Interviewer: How does a nanobody grip a helical patch offering mostly alanines, leucines and exposed backbone, with a few charges alongside? The target is a bacterial VOC family protein.

Target sequence: MDPRPALAIGHVSLRVSDVARAAAFYEALGLRPVMKSPGLAICELRGGTHLMLFRARGTPRKGPVRSFDFMVDDVEAFRAQLAAAGLAPADLRDDARGGHRYFEVTDPDGHALTVFSSHTSGRPV

Starting nanobody: DVQLQESGGGLVQAGGSLRLSCAASGSQVERLIVGWWRQAPGKEREFVARILGTEFTFLADSVKGRFTISIDSAENTLALQMNRLKPEDTAVYYCFAFQFRGYWGQGTQVTVSS

In silico complex, binder last:
Amino acid sequence: MDPRPALAIGHVSLRVSDVARAAAFYEALGLRPVMKSPGLAICELRGGTHLMLFRARGTPRKGPVRSFDFMVDDVEAFRAQLAAAGLAPADLRDDARGGHRYFEVTDPDGHALTVFSSHTSGRPV
Amino acid sequence: DVQLQESGGGLVQAGGSLRLSCAASGSQVERLIVGWWRQAPGKEREFVARILGTEFTFLADSVKGRFTISIDSAENTLALQMNRLKPEDTAVYYCFAFQFRGYWGQGTQVTVSS
């Protein structure tokens, strides 16, 4: 029997300039909206982690998000879907040291999100 | 699943205008990335325009200033207003939506005669 660890990441967050616009972007990526308000949206990831989208007081910082990343079961197929949607995802790259393939996609505020190939060996979480 | 149905294609003289419409079902268009691609005879399908929500738009350089993309939340439709049409705009135009995965309409023919 393979016991599931007791801890999970509960929340990750971003500062965004327009909460409704950001929520729509992440919903289009496949996150499940669970709450929206003028100052905060909450979107659920697979496994129950919440992405908190807080309205920024100033201009949100552009560039790579370093505090969290995404994974998907089929990174090549997912990248192709985003390209077809006109989101201009970056080229797929190999991480030889970690054994992953990955790409970046940028949200409406300029946050660069990294999407990795799955770590789960196909297991559901 | 999202289902998409295009309408409004047809034959038009160069310099004329057409308005394409795409009816969506299965989700609200303002919660999707929606847009248009086109395919001319013998060519690969190419991006035309997309919109996220009501205001976050992006158009291909070849149509900037001539085409406008919009959504109608009440009718759950998206539209492509095409002005100053050229023979080079002749193509089958496909409605496209993205939510987790991509969805395509069946296409509508636009023919621009010189």
């Amino acid at each position: 029997m393979d016991p599931r660890p007791a801890l999970a990441i509960g929340h990750v967050s971003l500062r965004v300039s327009d909460v409704a616009r950001a929520a729509a972007f992440y919903e289009a990526l496949g996150l499940r909206p669970v709450m929206k308000s003028p100052g905060l949206a909450i979107c659920e990831l697979r496994g129950g982690t919440h992405l908190m989208l807080f309205r920024a007081r100033g201009t949100p910082r552009k560039g790579p998000v370093r505090s969290f990343d995404f994974m998907v079961d089929d990174v090549e197929a997912f990248r192709a879907q985003l390209a077809a949607a006109g989101l201009a995802p970056a080229d797929l790259r190999d991480d030889a040291r970690g054994g992953h393939r990955y790409f970046e996609v940028t949200d409406p505020d300029g946050h660069a999100l990294t999407v990795f190939s799955s770590h789960t060996s196909g297991r559901p979480v | 699943d999202v289902q998409l149905q295009e309408s409004g294609g047809g034959l038009v003289q160069a310099g004329g205008s057409l308005r394409l419409s795409c009816a969506a079902s299965g989700s609200q268009v303002e919660r999707l990335i929606v847009g248009w691609w086109r395919q001319a005879p013998g060519k690969e399908r190419e991006f035309v325009a997309r919109i996220l929500g009501t205001e976050f738009t992006f158009l291909a350089d070849s149509v900037k200033g001539r085409f406008t993309i919009s959504i109608d939340s009440a009718e759950n439709t998206l539209a492509l207003q095409m002005n100053r049409l050229k023979p080079e705009d002749t193509a089958v135009y496909y409605c496209f939506a993205f939510q987790f995965r991509g969805y395509w309409g069946q296409g509508t023919q636009v023919t621009v005669s010189s």

Designer: Every structure and outcome here is a computed prediction, untested by experiment. Numbering runs sequentially along each chain, with no antibody scheme. Mutations are always in the binder, and each mutant is compared with the baseline, the best design so far.

Interviewer: The binder's Phe98, in CDR3, rests on target Ala28, Leu29, Gln81, Leu82 and Ala85. What does leucine in its place do?

Designer: It enhances predicted binding and becomes the baseline. Leucine keeps Ala28, Gln81 and Ala85, while binder Arg50 gains contact with target Gly86 and Leu87, including a hydrogen bond to Gly86's backbone. The smaller side chain may let the binder settle better.

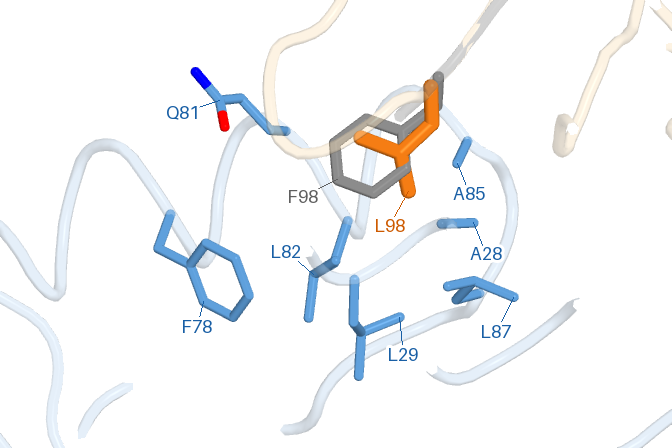
Leucine in place of Phe98 near target Ala28, Gln81 and Ala85, with the old side chain gray, the new orange and the target blue. These views use one predicted model apiece and draw its polar contacts as dashes; some don't hold up in repeat predictions, and the text doesn't count them.

Interviewer: Ile33, in CDR1, touches target Ala28 and Leu87. With threonine there, would binding stay the same?

Designer: No, the prediction drops sharply, with no reliable pose. A smaller, polar side chain probably suits those nonpolar neighbours poorly.

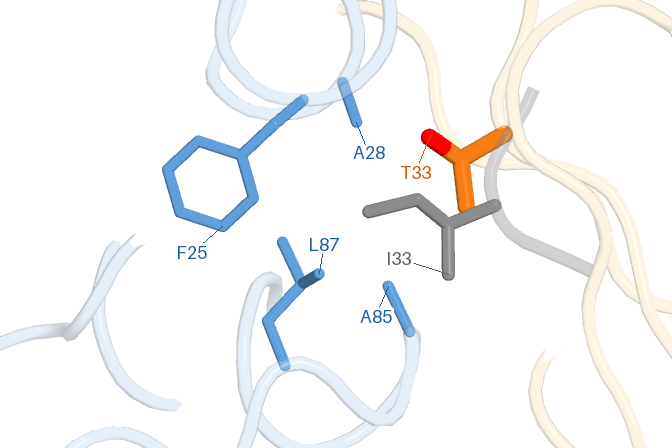
Threonine in place of Ile33, near target Ala28 and Leu87.

Interviewer: Is methionine in place of Leu98, which contacts target Ala28, Gln81 and Ala85, stronger or weaker?

Designer: Weaker, as modelled. It reaches Leu82 but loses Ala28, and binder Phe100 leaves target Gly30. Despite new contacts elsewhere, the flexible chain seems a poorer fit.

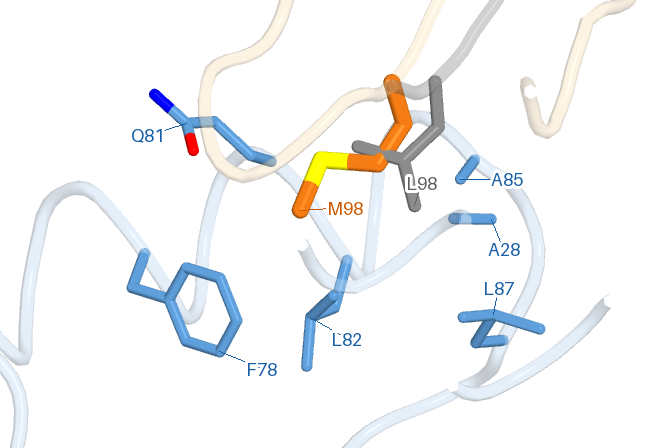
Methionine in place of Leu98, near target Ala28, Leu82 and Ala85.

Interviewer: Phe100 lies against target Leu29, Gly30 and Phe78, with a backbone-to-backbone hydrogen bond to Ala28. Can leucine there out-bind the baseline?

Designer: No, it is predicted to fall far short, without a credible pose. Leucine may lose the ring's packing while still constraining the loop.

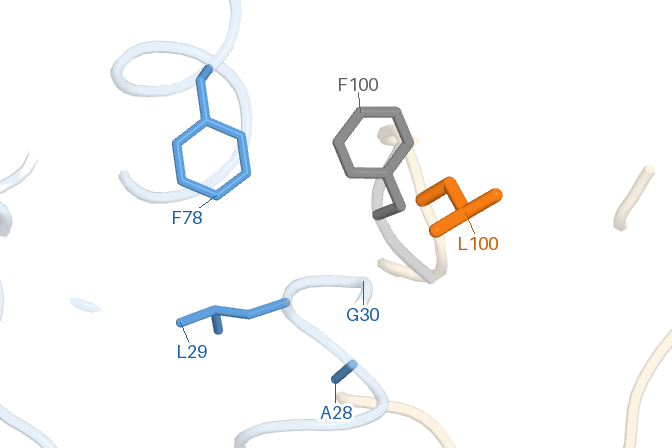
Leucine in place of Phe100, laid onto the earlier pose near target Leu29, Gly30 and Phe78.

Interviewer: I can only afford improvements. Does methionine in place of Phe96, with tyrosine in place of Gly102, qualify? Phe96 covers target Ala84 and Ala85; Gly102 grazes Gln81.

Designer: It doesn't; computed binding plunges and the pose is uncertain. Either the lost ring or the added bulk could be responsible.

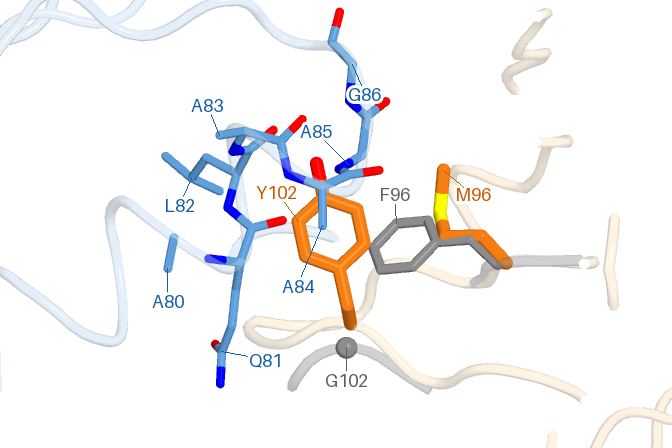
Methionine at 96 and tyrosine at 102, laid onto the earlier pose near target Gln81, Ala84 and Ala85.

Interviewer: Arg31 forms a salt bridge with target Glu27, and Phe100 holds Ala28 through its backbone. What does tyrosine in place of both do?

Designer: It severely impairs predicted binding, leaving no dependable pose. One mutation removes a charge and the other enlarges a ring, and their effects can't be separated.

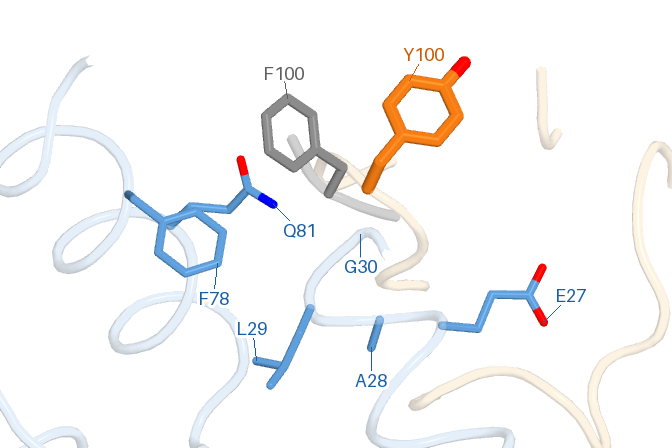
Tyrosine in place of Phe100, near target Ala28, Gly30 and Phe78.

Interviewer: If phenylalanine in place of Ile33, against target Ala28 and Leu87, were the only difference, would binding hold?

Designer: No, expected binding falls steeply, and no convincing pose emerges. Taken with threonine, this suggests the spot needs both nonpolar character and a particular size.

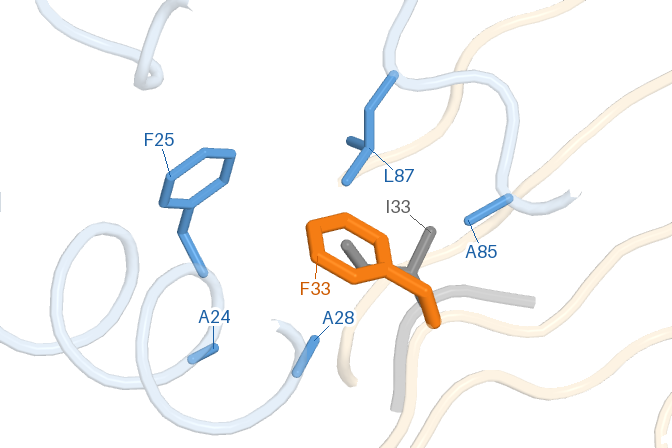
Phenylalanine in place of Ile33, near target Phe25, Ala28 and Leu87.

Interviewer: Leu52, in CDR2, sits on target Ala24 and Phe25. Stronger or weaker with threonine?

Designer: Much weaker in the prediction, with the placement unresolved. Threonine is probably too short and polar to cover that hydrophobic pair.

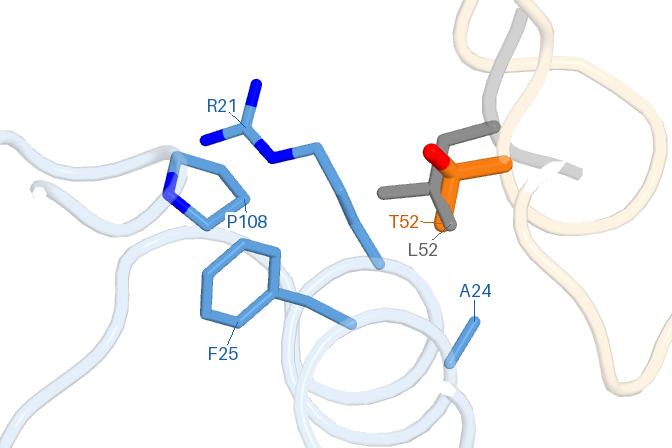
Threonine in place of Leu52, near target Ala24 and Phe25.

Interviewer: Can glycine in place of Phe100, whose ring meets target Leu29, Gly30 and Phe78, beat the baseline?

Designer: Yes, by a large predicted margin, so it is the new baseline. The ring contacts vanish, but the backbone keeps its bond to Ala28 and adds one to target Gln81. Binder Phe56 shifts from target Arg21 onto Phe25 and Pro108. Glycine may permit a close backbone approach that side chains hinder.

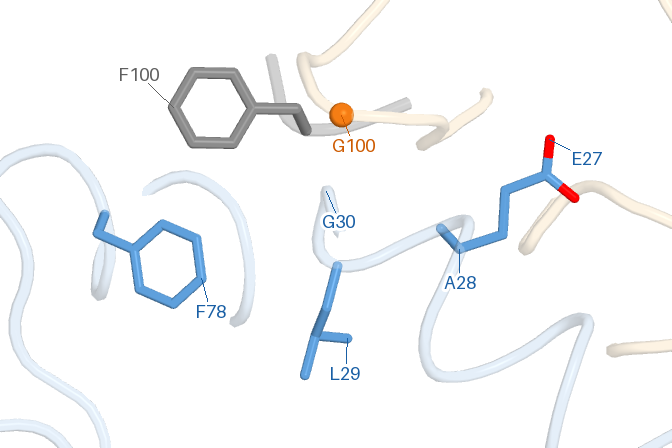
Glycine in place of Phe100, near target Ala28, Leu29 and Gly30.

Interviewer: Gln99 hydrogen-bonds to target Glu27, and Gly102 just brushes Gln81. Does histidine at 99 with isoleucine at 102 earn a place in my budget?

Designer: It does; predicted binding rises, and both are carried forward. Histidine keeps the hydrogen bond and also leans on Glu27. Isoleucine covers target Ala84, which binder Phe96 leaves. The added packing may help, though neither mutation can be credited alone.

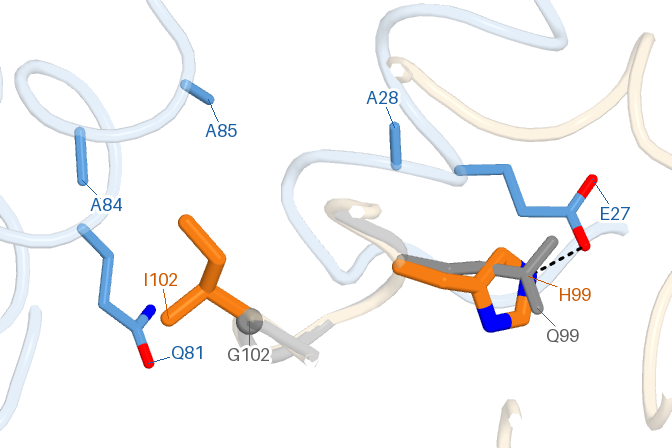
Histidine at 99 and isoleucine at 102, near target Glu27 and Ala84.

Interviewer: Explain the effect of glutamine in place of Arg50, which bonds to target Gly86's backbone, with tyrosine in place of Arg101, which skims Gln81.

Designer: Modelled binding suffers badly, and the pose is unreliable. Glutamine may not reach that backbone, but the tyrosine could also be at fault.

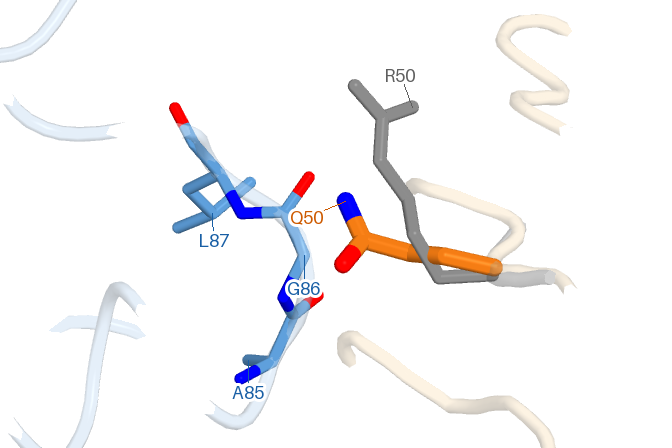
Glutamine in place of Arg50, laid onto the earlier pose near target Gly86.

Interviewer: With asparagine in place of Arg31, the salt-bridge partner of target Glu27, would binding remain the same?

Designer: Yes, about the same in the prediction, so the baseline stays. Asparagine only brushes target Ala24, Glu27, Ala28 and Lys36. The bridge appears dispensable here, perhaps because binder His99 also engages Glu27.

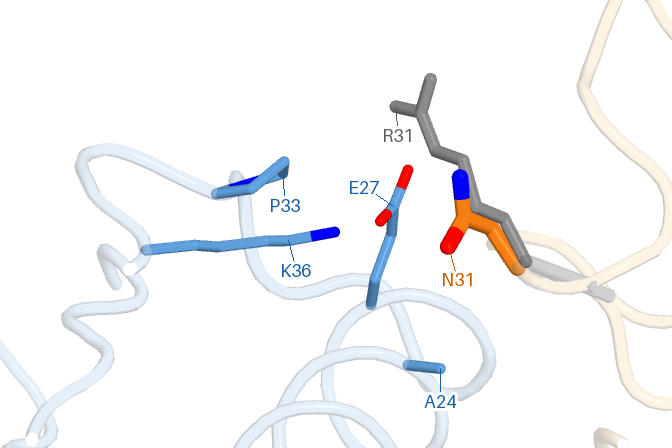
Asparagine in place of Arg31, near target Ala24, Glu27 and Lys36.

Interviewer: Leu98 now touches target Ala28 and Ala85, and Ile102 touches Ala84. Stronger or weaker with phenylalanine at 98 and alanine at 102?

Designer: Far weaker, as computed. The ring adds target Leu29, Gln81 and Leu82, and Ala102's backbone bonds to Gln81. However, binder Ile33 and Phe56 lose target Phe25, and binder His99 loses its Glu27 hydrogen bond. The ring may push other contacts apart, though shrinking 102 could contribute.

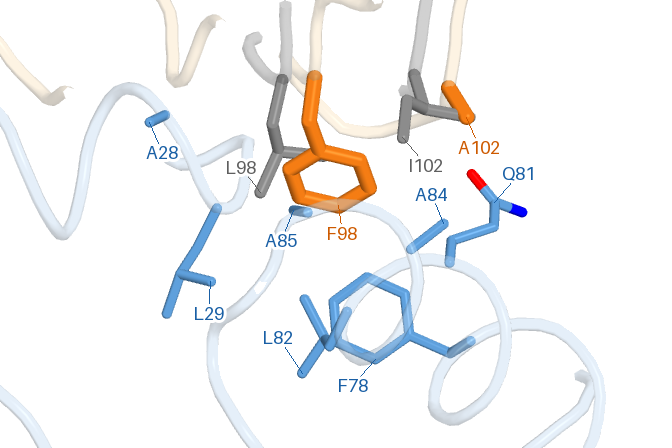
Phenylalanine at 98 and alanine at 102, near target Ala28, Gln81 and Ala84.

Interviewer: Phe58 only grazes target Gly86. Can methionine there outdo the baseline?

Designer: No, the predictions roughly tie, and it isn't kept. Methionine is equally peripheral, which probably explains the indifference.

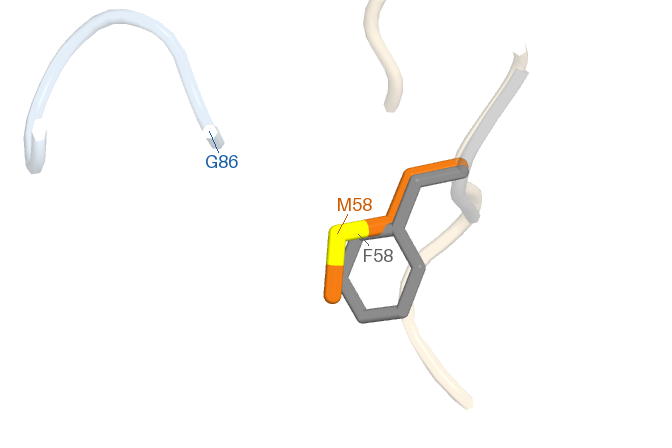
Methionine in place of Phe58, near target Gly86.

Interviewer: Is that methionine worth funding alongside tyrosine in place of Phe96, which rests on target Ala85?

Designer: No; expected binding is essentially flat, so neither stays. Tyrosine keeps the packing and hydrogen-bonds to Ala85's backbone, while methionine still grazes Gly86. The bond may merely repay the cost of taking a hydroxyl out of water.

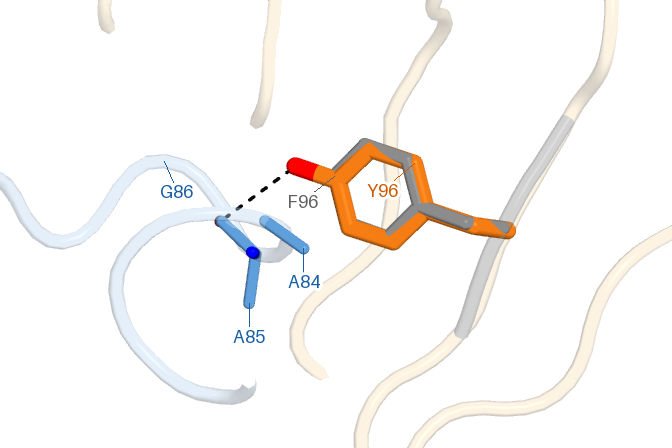
Tyrosine in place of Phe96, near target Ala84, Ala85 and Gly86.

Interviewer: What does isoleucine in place of Leu98, against target Ala28 and Ala85, do?

Designer: It greatly impairs predicted binding, with no trustworthy pose. The two are isomers, so shape is the likely cause: isoleucine branches nearer the backbone.

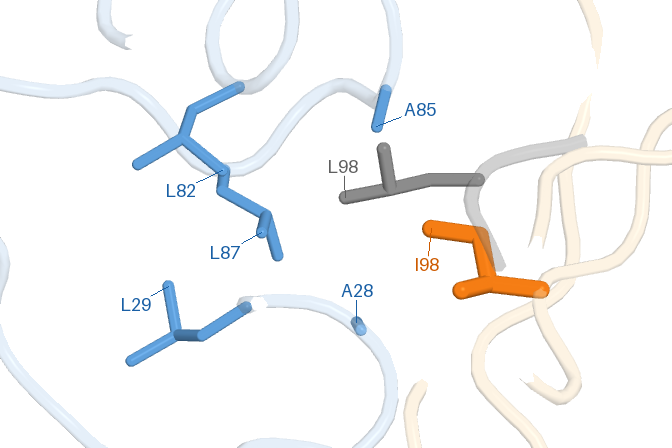
Isoleucine in place of Leu98, near target Ala28 and Ala85.

Interviewer: Take serine in place of that same Leu98, plus glutamine in place of Gly100, whose backbone bonds to target Ala28. Would binding be unchanged?

Designer: No, it falls heavily in the prediction. Serine retains only target Ala85, glutamine makes no lasting contact, and binder Ile33 loses target Phe25. Both mutated positions let go of Ala28, so either could explain it.

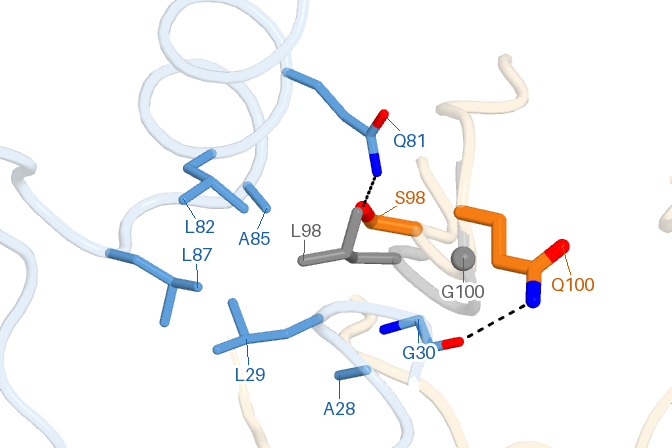
Serine at 98 and glutamine at 100, near target Ala28 and Ala85.

Interviewer: Phe56 lies on target Phe25 and Pro108. Stronger or weaker with arginine?

Designer: Predicted to be much weaker. Arginine touches Pro108 and bonds to its backbone, but abandons Phe25 and sits against target Arg21. Charge repulsion and lost aromatic packing probably outweigh the new bond.

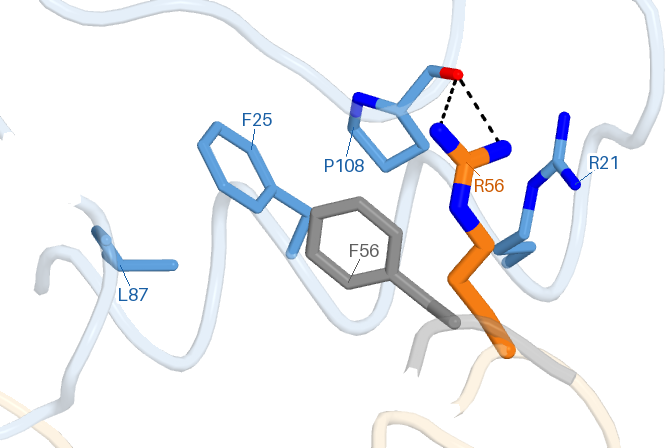
Arginine in place of Phe56, near target Arg21, Phe25 and Pro108.

Interviewer: Glu55 forms a salt bridge with target Arg21, and Phe96 contacts Ala85. Can aspartate at 55 with tryptophan at 96 out-bind the baseline?

Designer: No, it's about a tie as modelled, and the baseline stands. Aspartate keeps the bridge but approaches the like-charged target Asp18. Tryptophan still rests on Ala85, apparently finding no use for its extra size.

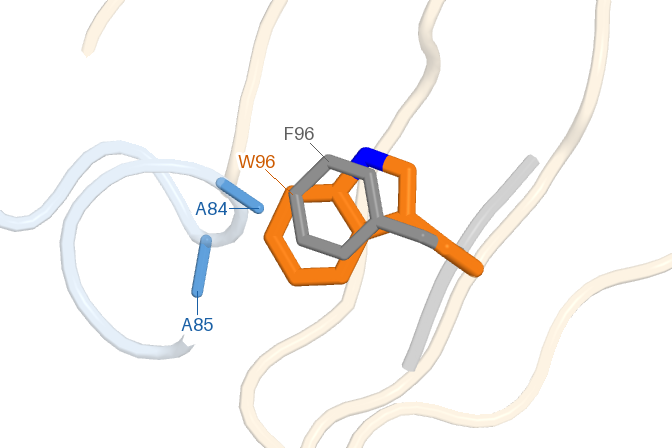
Tryptophan in place of Phe96, near target Ala84 and Ala85.

Interviewer: Which design comes out best overall?

Designer: The one with Leu98, His99, Gly100 and Ile102, all in CDR3. Its interface is confidently modelled, and its predicted binding is far better than the start's.

Final sequence: DVQLQESGGGLVQAGGSLRLSCAASGSQVERLIVGWWRQAPGKEREFVARILGTEFTFLADSVKGRFTISIDSAENTLALQMNRLKPEDTAVYYCFALHGRIYWGQGTQVTVSS

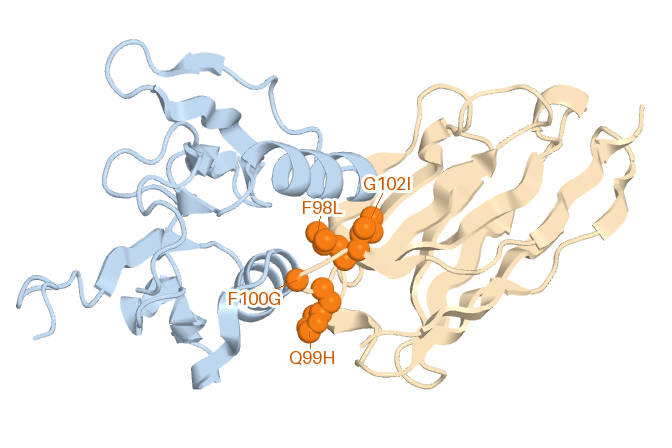
The final complex, with the target pale blue, the binder pale orange and side chains that differ from the start as orange spheres.

Interviewer: What does this target want from a binder?

Designer: The predictions favor closely fitted nonpolar side chains: binder Ile33, Leu52 and Phe56 around target Phe25, and leucine specifically at 98, against target Ala28 and Ala85. They favor glycine at 100, its backbone bonded to target Ala28, and the pairing of His99 at target Glu27 with Ile102 on Ala84.

Binder Trp37 and Arg50 bond to the target backbone at Ala84 and Gly86, and Glu55 pairs with target Arg21, though none is varied alone. Binder positions 31 and 58 look tolerant, and 96 appears to accept other aromatic rings.

The predictions argue against threonine at 33 or 52, extra bulk at 33, reshaping 98, the side chains tried at 100, and a positive charge at 56, beside target Arg21.